Editing a nanobody against S-adenosylmethionine decarboxylase

The starting design was a nanobody modelled against a largely helical face of S-adenosylmethionine decarboxylase from Candidatus Saccharibacteria. All structures and binding effects described here were computed, and none was measured in an experiment.

Target sequence: MQMEQVQALIFTIRQADTTRLDDLAYAEKTVHTLAELAGLHALESVSHQFSPQGVSVSLLLAESHATIHTWPESRGAYLSIATCRPLSEDTIETLRQAIADAFYTNTITIESAIL

Starting nanobody: EVQLVESGGGLVQPGGSLRLSCAASDYTFSTNILGWYRQAPGKGREFVAAISRSGTTNYADSVKGRFTISRDNSKNTVYLQMNSLRAEDTAVYYCAAFDFGRYPDIYWGQGTQVTVSS

The predicted pose of the binder on its target:
Amino acid sequence: MQMEQVQALIFTIRQADTTRLDDLAYAEKTVHTLAELAGLHALESVSHQFSPQGVSVSLLLAESHATIHTWPESRGAYLSIATCRPLSEDTIETLRQAIADAFYTNTITIESAIL
Amino acid sequence: EVQLVESGGGLVQPGGSLRLSCAASDYTFSTNILGWYRQAPGKGREFVAAISRSGTTNYADSVKGRFTISRDNSKNTVYLQMNSLRAEDTAVYYCAAFDFGRYPDIYWGQGTQVTVSS
């Protein structure tokens, strides 16, 4: 076996719905659902609700991880996915549409790198 | 509760074709991302194909060029056309509906068996 290449994706989410950005259960379920859509299998998660607002979710996947960190005060979040099986451009676009639906925004920028 | 029902599975020879259908009762697909997944005996569930609300499709590498996902919102149905079937395609095939805007959740069908055998 050889060490696999890793794709790193960051979705920068802006102008998002603040109630959903501050909802730990919602964010956790959203990251799980996105991982499943991408064909990535979740193992465990840790999460934290910050005071006065904001959430962090880290999801351990079979071969990688996915995270979201939110700043409701700025109406923004960073959602990152690392995977050993680089996702196609079409899959990445499908994820963008899912994120847009989940956080009620179309203001999403995407950066990717193969590592 | 949302119920998804797959149909169209069966036994087929290598190189053959099958068309799977999945329909929902009491639930409208038109705003969902829809997908097909499969699980072979002793293995985990694996992604096969997905289609977004806008019609953008994506496929697992193992089926690209052989399988086609499509949707017909007027019939509240998603399809998987499977061509050039191989023994390794043998699995239970599940449709999935992804809801991100109301409840982030996945609705799964009961599964339909596809067996490719000579």
């Amino acid at each position: 076996m050889q060490m696999e290449q890793v794709q790193a994706l960051i979705f920068t989410i802006r102008q998002a719905d603040t109630t959903r950005l501050d909802d730990l259960a919602y964010a956790e379920k959203t990251v799980h659902t996105l991982a499943e859509l991408a064909g990535l299998h979740a193992l465990e998660s840790v999460s934290h609700q910050f005071s006065p607002q904001g959430v962090s979710v880290s999801l351990l996947l079979a071969e990688s991880h996915a995270t979201i960190h939110t700043w409701p005060e700025s109406r923004g979040a960073y959602l990152s996915i690392a995977t050993c099986r680089p996702l196609s451009e079409d899959t990445i676009e499908t994820l963008r549409q899912a994120i847009a639906d989940a956080f009620y925004t179309n203001t999403i920028t995407i950066e990717s790198a193969i590592l | 509760e949302v119920q998804l029902v797959e149909s169209g599975g069966g036994l087929v020879q290598p190189g053959g074709s099958l068309r799977l259908s999945c329909a929902a009762s009491d639930y409208t697909f038109s705003t969902n991302i829809l997908g097909w997944y499969r699980q072979a005996p002793g293995k985990g569930r694996e992604f096969v194909a997905a289609i977004s609300r806008s019609g953008t499709t994506n496929y697992a590498d193992s089926v690209k060029g052989r399988f086609t996902i499509s949707r017909d919102n007027s019939k509240n149905t998603v399809y998987l056309q499977m061509n050039s079937l191989r023994a390794e395609d043998t699995a239970v095939y599940y449709c999935a509906a992804f809801d991100f805007g109301r409840y982030p959740d996945i609705y799964w069908g009961q599964g339909t068996q596809v067996t490719v055998s000579s």

Residues are numbered sequentially along each chain, not by an antibody scheme. The nanobody lay across two helical stretches of the target, one bearing Tyr26, Lys29, Thr30, Thr33, Leu34, Glu36 and Leu37, and the other Asp90, Thr91, Thr94, Gln97, Ala98, Asp101 and Ala102. Its CDR3 loop covered the first and reached over to the second, CDR2 followed the second, and Ile33 of CDR1 touched both. Binder Arg45, Arg53 and Asp105 formed salt bridges with target Glu36, Asp101 and Lys29, respectively. Each mutant was made from, and compared with, the best design so far, called the parent.

1. Pro104Leu changed a CDR3 proline that rested against target Tyr26, Lys29 and Thr30. The mutant was predicted to diminish binding and was set aside. Leucine kept those neighbours, and its backbone and that of binder Tyr103 gained hydrogen bonds to Lys29. However, the backbones of binder Phe100 and Gly101 lost their bonds to target Tyr26 and Tyr104. Proline's compact, rigid ring may have held the loop in a shape that suited this surface.

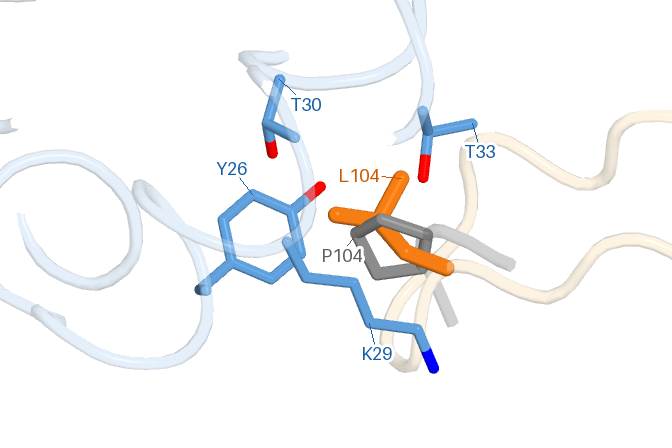
Pro104Leu beside target Tyr26, Lys29, Thr30 and Thr33, with the old side chain gray, the new one orange and target residues blue. Throughout, dashed lines are the polar contacts of just the one model drawn; a bond that most other predictions lack is treated as absent in the text.

2. Phe98Ile replaced a CDR3 ring that lay on target Glu36 and Leu37. This edit was expected to reduce affinity, so the parent stayed. Isoleucine only grazed target Thr33 and Leu37. Binder Thr56 gained a hydrogen bond to target Gln97, while binder Gly101 lost its bond to target Tyr104. A side chain that branches next to the backbone probably had the wrong shape to lie against the helix.

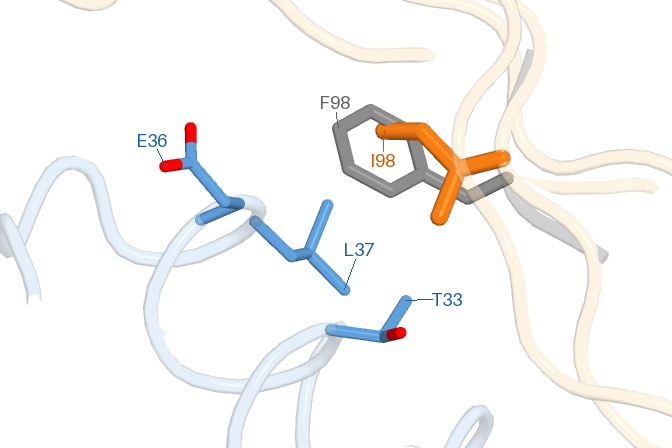
Phe98Ile with target Thr33, Glu36 and Leu37.

3. Phe98Lys put a positive charge in place of the same ring on target Glu36 and Leu37. It was predicted to diminish binding sharply and was dropped. No reliable bound arrangement emerged, so its contacts could not be read. Although lysine might seem a natural partner for Glu36, the cost of placing a charge against nonpolar Leu37 plausibly outweighed any attraction.

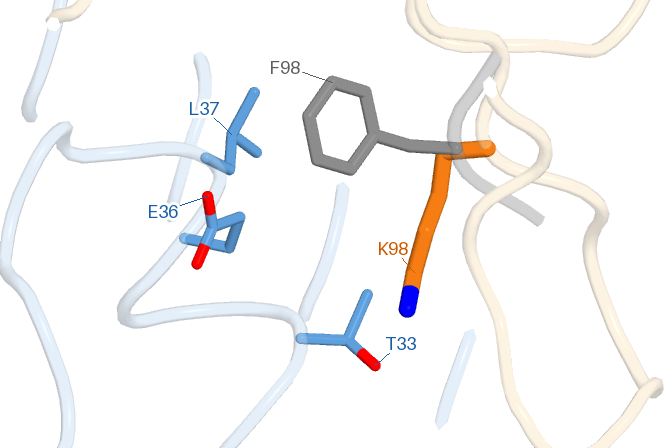
Phe98Lys laid onto the parent's pose, with target Thr33, Glu36 and Leu37.

4. Asn32Tyr altered a CDR1 residue that had no lasting contact with the target. The mutant was expected to enhance affinity and became the parent. Tyrosine made no lasting contact either, so direct interactions did not explain the gain. It may have helped to support the binding loops from within the nanobody.

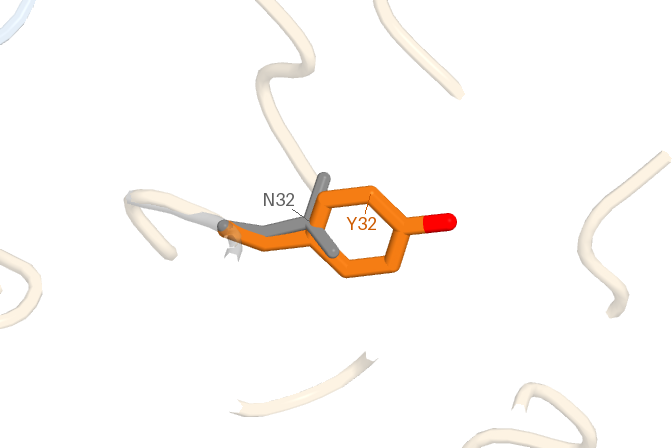
Asn32Tyr, with no target residue close enough to be drawn.

5. Thr56Ser removed a methyl group from a CDR2 residue that leaned on target Asp90. The edit was predicted to diminish binding greatly, and threonine was kept. Serine left Asp90 and merely brushed target Gln97. Binder Ser52 came away from target Thr94, binder Asn58 gained a hydrogen bond to target Thr91, and the backbone bonds of CDR3 were rearranged. Such scattered changes suggested that threonine helped to seat CDR2, and with it the rest of the binding face.

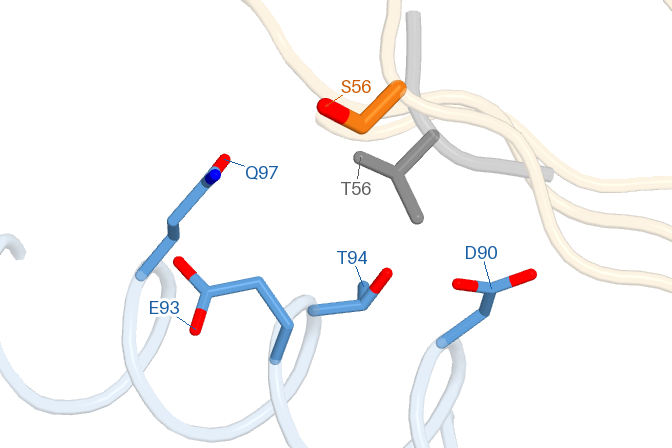
Thr56Ser among target Asp90, Glu93, Thr94 and Gln97.

6. Phe100Trp enlarged a CDR3 residue that spanned both helices, touching target Thr33, Leu34, Leu37, Ala98, Asp101 and Ala102 while its backbone bonded to Tyr26. Expected to reduce affinity substantially, the mutant was discarded. Tryptophan reached target Thr30 but lost Leu37 and the Tyr26 bond. The backbone of binder Gly101 switched from target Tyr104 to Arg20, and binder Ser52 left target Thr94. The larger ring apparently could not settle into this mostly nonpolar site without shifting the loop.

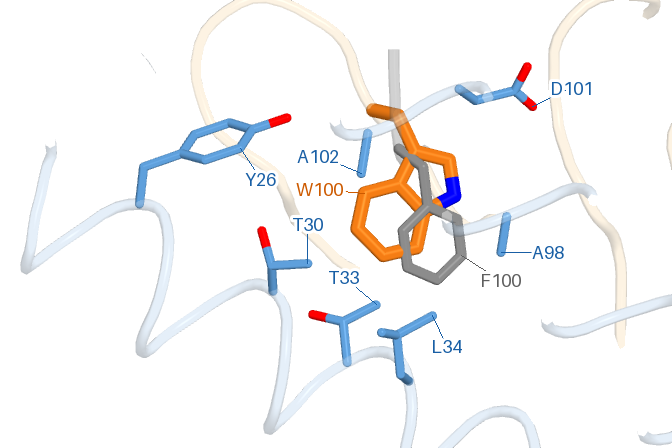
Phe100Trp with target Tyr26, Thr30, Thr33, Leu34, Ala98, Asp101 and Ala102.

7. Phe100Ile exchanged the same ring between the helices for a smaller, branched side chain. This was predicted to diminish binding strongly, and the parent stood. Isoleucine retained target Thr33, Ala98 and Ala102 but gave up Leu34, Leu37, Asp101 and the Tyr26 bond. Elsewhere, CDR2 gained hydrogen bonds while packing against target Asp90 and Thr94 was lost. Hydrophobic character alone seemed insufficient without the ring's reach.

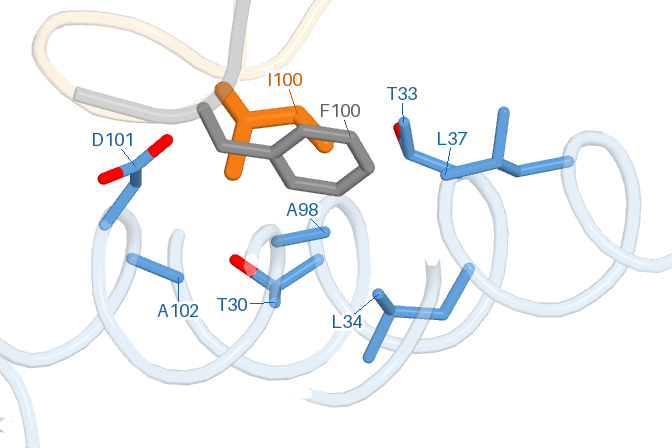
Phe100Ile with target residues including Thr33, Leu34, Leu37, Ala98 and Ala102.

8. Pro104Trp placed a large aromatic group where proline met target Tyr26, Lys29 and Thr30. The edit was expected to reduce affinity severely and was not kept. The mutant could not be placed on the target with confidence. As with leucine, losing proline's backbone constraint may have mattered, and the extra bulk probably made the fit harder still.

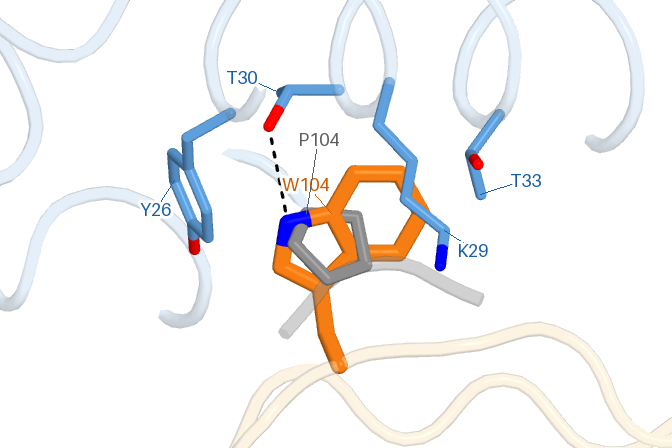
Pro104Trp beside target Tyr26, Lys29, Thr30 and Thr33.

9. Asn58Leu swapped a CDR2 amide, which touched target Thr91 and hydrogen-bonded to Thr94, for a nonpolar group of similar size. Predicted binding was about the same, and asparagine stayed. Leucine lay against target Asp90, Thr91 and Thr94, and binder Asp105 gained packing on target Lys29. In exchange, binder Ile33 lost target Ala98, and binder Ser52 lost target Thr94 and Gln97. The new packing appeared to balance the lost interactions.

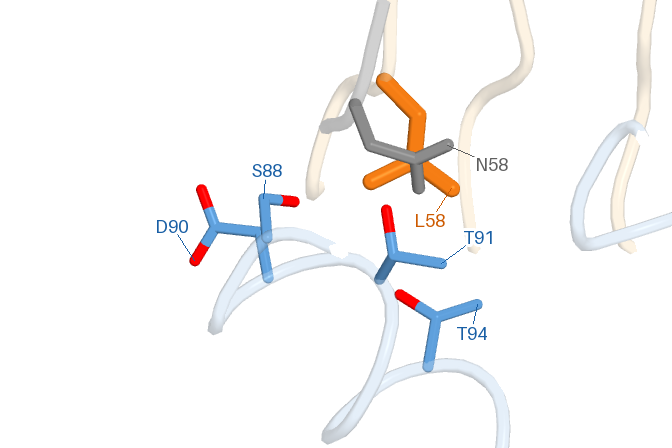
Asn58Leu near target Ser88, Asp90, Thr91 and Thr94.

10. Tyr103Trp widened a CDR3 ring that sat against target Tyr26 and Lys29. Affinity was expected to remain essentially unchanged, so the edit was not carried forward. Tryptophan preserved those contacts and added target Ala25. The site seemed to accommodate either aromatic residue, with little to gain from covering more surface.

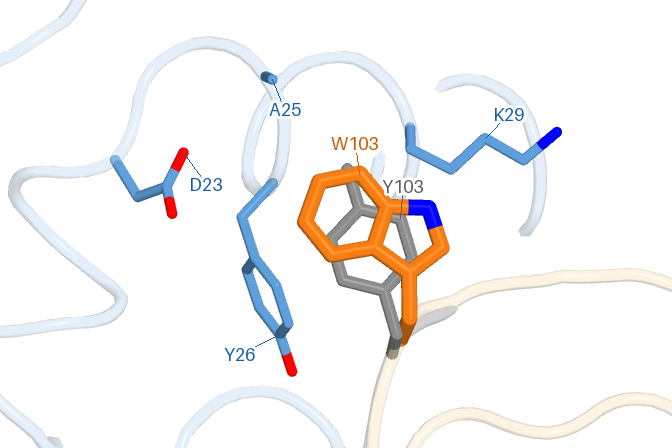
Tyr103Trp with target Asp23, Ala25, Tyr26 and Lys29.

11. Ser54Asn lengthened a CDR2 side chain that hydrogen-bonded to target Gln97. It made no appreciable difference to predicted binding, and serine was retained. Asparagine also bonded to Gln97, which suggested that one small polar group had simply taken over the job of another.

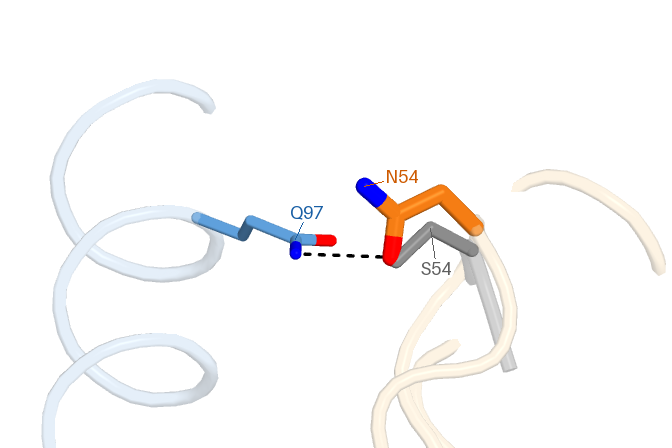
Ser54Asn next to target Gln97.

12. Phe100Gly removed the side chain that linked target Thr33, Leu34 and Leu37 with Ala98, Asp101 and Ala102. The mutant was predicted to diminish binding drastically and was rejected. It gave no dependable model of the complex. Glycine presumably left the space between the helices empty while also making CDR3 more flexible.

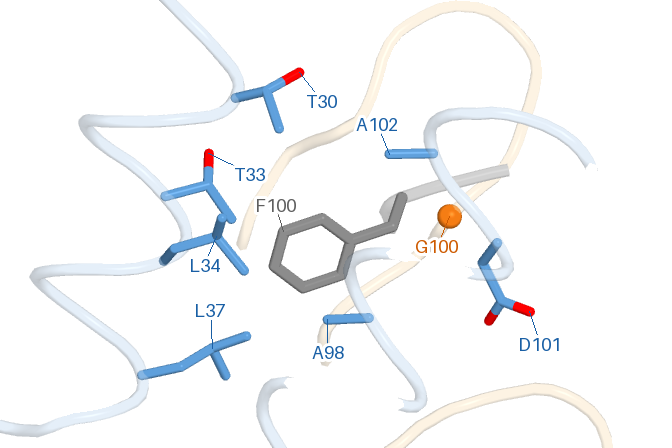
Phe100Gly with target residues including Thr33, Leu34, Leu37, Ala98 and Asp101.

13. Phe100Leu put a nonpolar side chain, branched farther out than isoleucine, in place of the ring that touched both helices. It was expected to reduce affinity by a wide margin, and phenylalanine remained. Leucine held only target Thr33 and Ala98, while binder Ser52 and Tyr103 lost target Thr94 and Tyr26, respectively. Together, the edits here implied a site closely matched to the size and flatness of a phenyl ring.

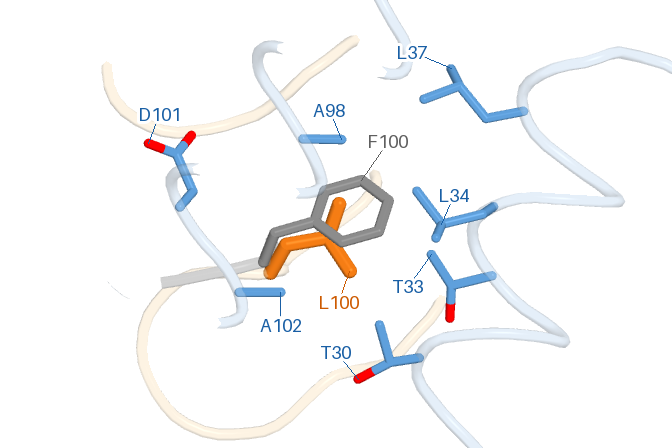
Phe100Leu with target residues including Thr30, Thr33, Leu34, Leu37 and Ala98.

14. Phe98Leu made the same chemical exchange at the ring that, in this parent, contacted target Thr33, Glu36 and Leu37. Expected affinity stayed roughly level, and the parent was kept. Leucine lost Glu36 but still packed against Thr33 and Leu37. Binder Tyr103 came off target Tyr26 and Lys29, while binder Thr56 and Asp105 gained contacts with target Gln97 and Lys29, respectively. Position 98 thus appeared to need snug nonpolar packing, which leucine could supply and isoleucine and lysine could not.

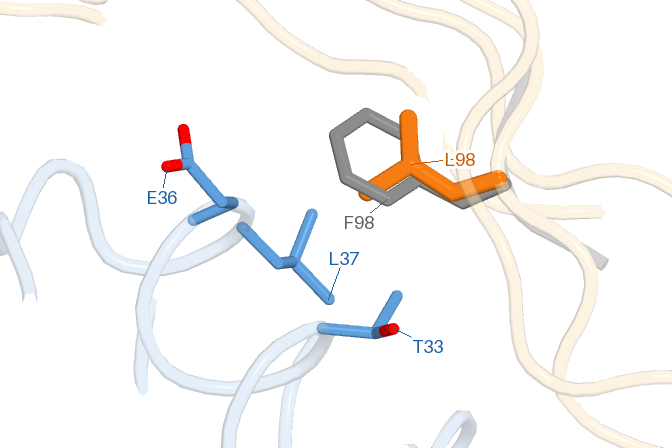
Phe98Leu against target Thr33, Glu36 and Leu37.

15. Ala50Ser added a hydroxyl to a CDR2 residue in glancing contact with target Leu37. The edit was predicted to diminish binding and was left out. Serine made no persistent target contact. Binder Arg45 and Asn58 gained hydrogen bonds to target His41 and Thr91, but binder Ser52 and Ser54 lost theirs to target Gln97, and Ser52 also left Thr94. A polar group near Leu37 may have nudged CDR2 out of position.

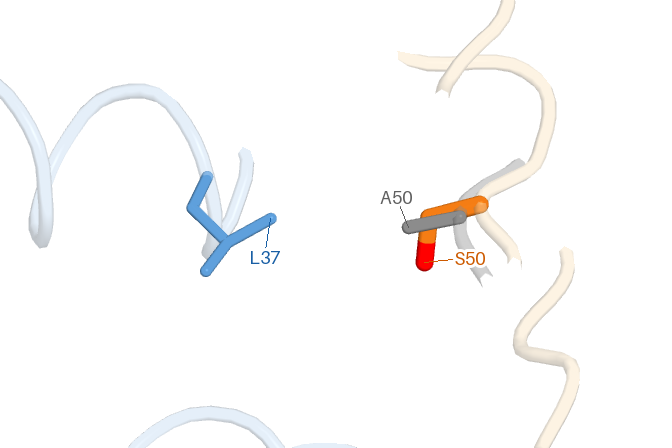
Ala50Ser near target Leu37.

16. Gly101Ile added a branched side chain at a CDR3 position whose backbone hydrogen-bonded to target Tyr104. This mutant was predicted to boost binding and became the parent, with Asn32Tyr retained. Isoleucine gave up the Tyr104 bond and rested on target Asp101. Next door, binder Phe100 traded its backbone bond to target Tyr26 for one to the backbone of target Ala102. The added packing and the new bond probably fastened the loop more closely to the second helix.

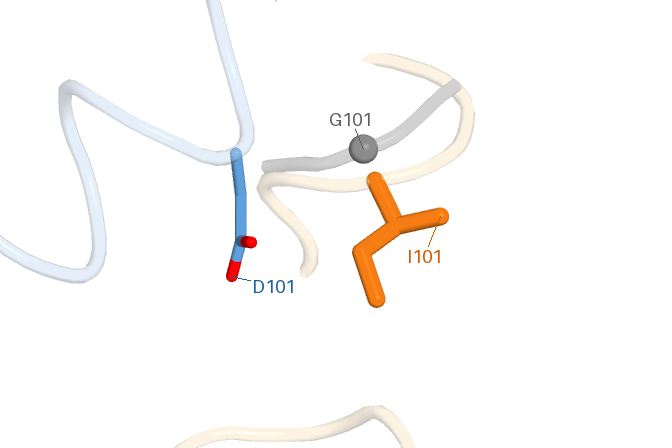
Binder edit Gly101Ile beside target Asp101.

17. Asn58Lys introduced a long, charged side chain where asparagine now touched target Asp90 and Thr91 and hydrogen-bonded to Thr91 and Thr94. It was expected to reduce affinity steeply and was not adopted. No trustworthy pose was found, leaving the cause uncertain. Since leucine had been tolerated, lysine's length or charge was a likelier problem than the loss of the amide, despite the acidic target residues nearby.

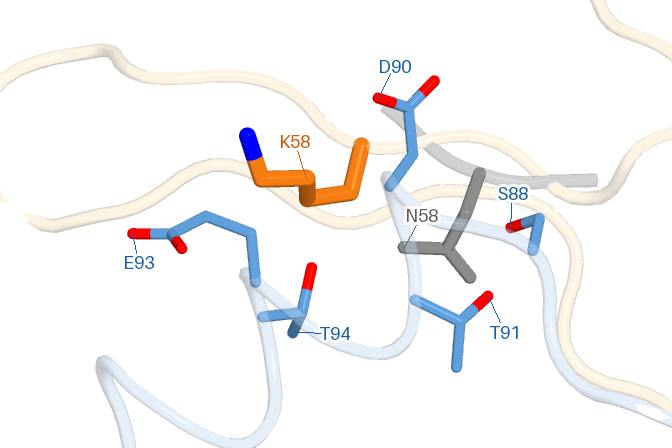
Asn58Lys near target Ser88, Asp90, Thr91, Glu93 and Thr94.

The best design overall was Asn32Tyr+Gly101Ile. It was expected to enhance affinity greatly over the starting nanobody, and its interface was modelled with confidence.

Final nanobody: EVQLVESGGGLVQPGGSLRLSCAASDYTFSTYILGWYRQAPGKGREFVAAISRSGTTNYADSVKGRFTISRDNSKNTVYLQMNSLRAEDTAVYYCAAFDFIRYPDIYWGQGTQVTVSS

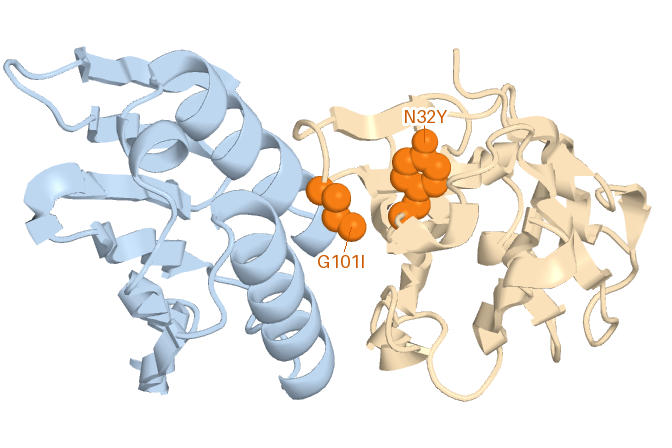
The whole final complex, with the target pale blue, the binder pale orange and the side chains from Asn32Tyr+Gly101Ile as orange spheres.

The predictions favored a binder that bridged the two target helices with well-fitted nonpolar side chains. Binder Phe100 was central, lying against target Thr33, Leu34, Leu37 and Ala98, and none of the larger or smaller residues tried could replace it. Around it in CDR3, they favored phenylalanine or leucine at 98, isoleucine at 101 against target Asp101, and proline at 104 against target Tyr26, Lys29 and Thr30. Either tyrosine or tryptophan served at binder position 103, and tyrosine was preferred to asparagine at 32 without any steady target contact.

In CDR2, the predictions favored alanine at 50, a small polar partner for target Gln97 at 54, threonine at 56 against target Asp90, and a medium-sized, uncharged residue at 58. They weighed against lysine at binder positions 58 and 98, even beside acidic target residues, and against isoleucine at 98, bulky replacements for Pro104, and serine at 50 or 56.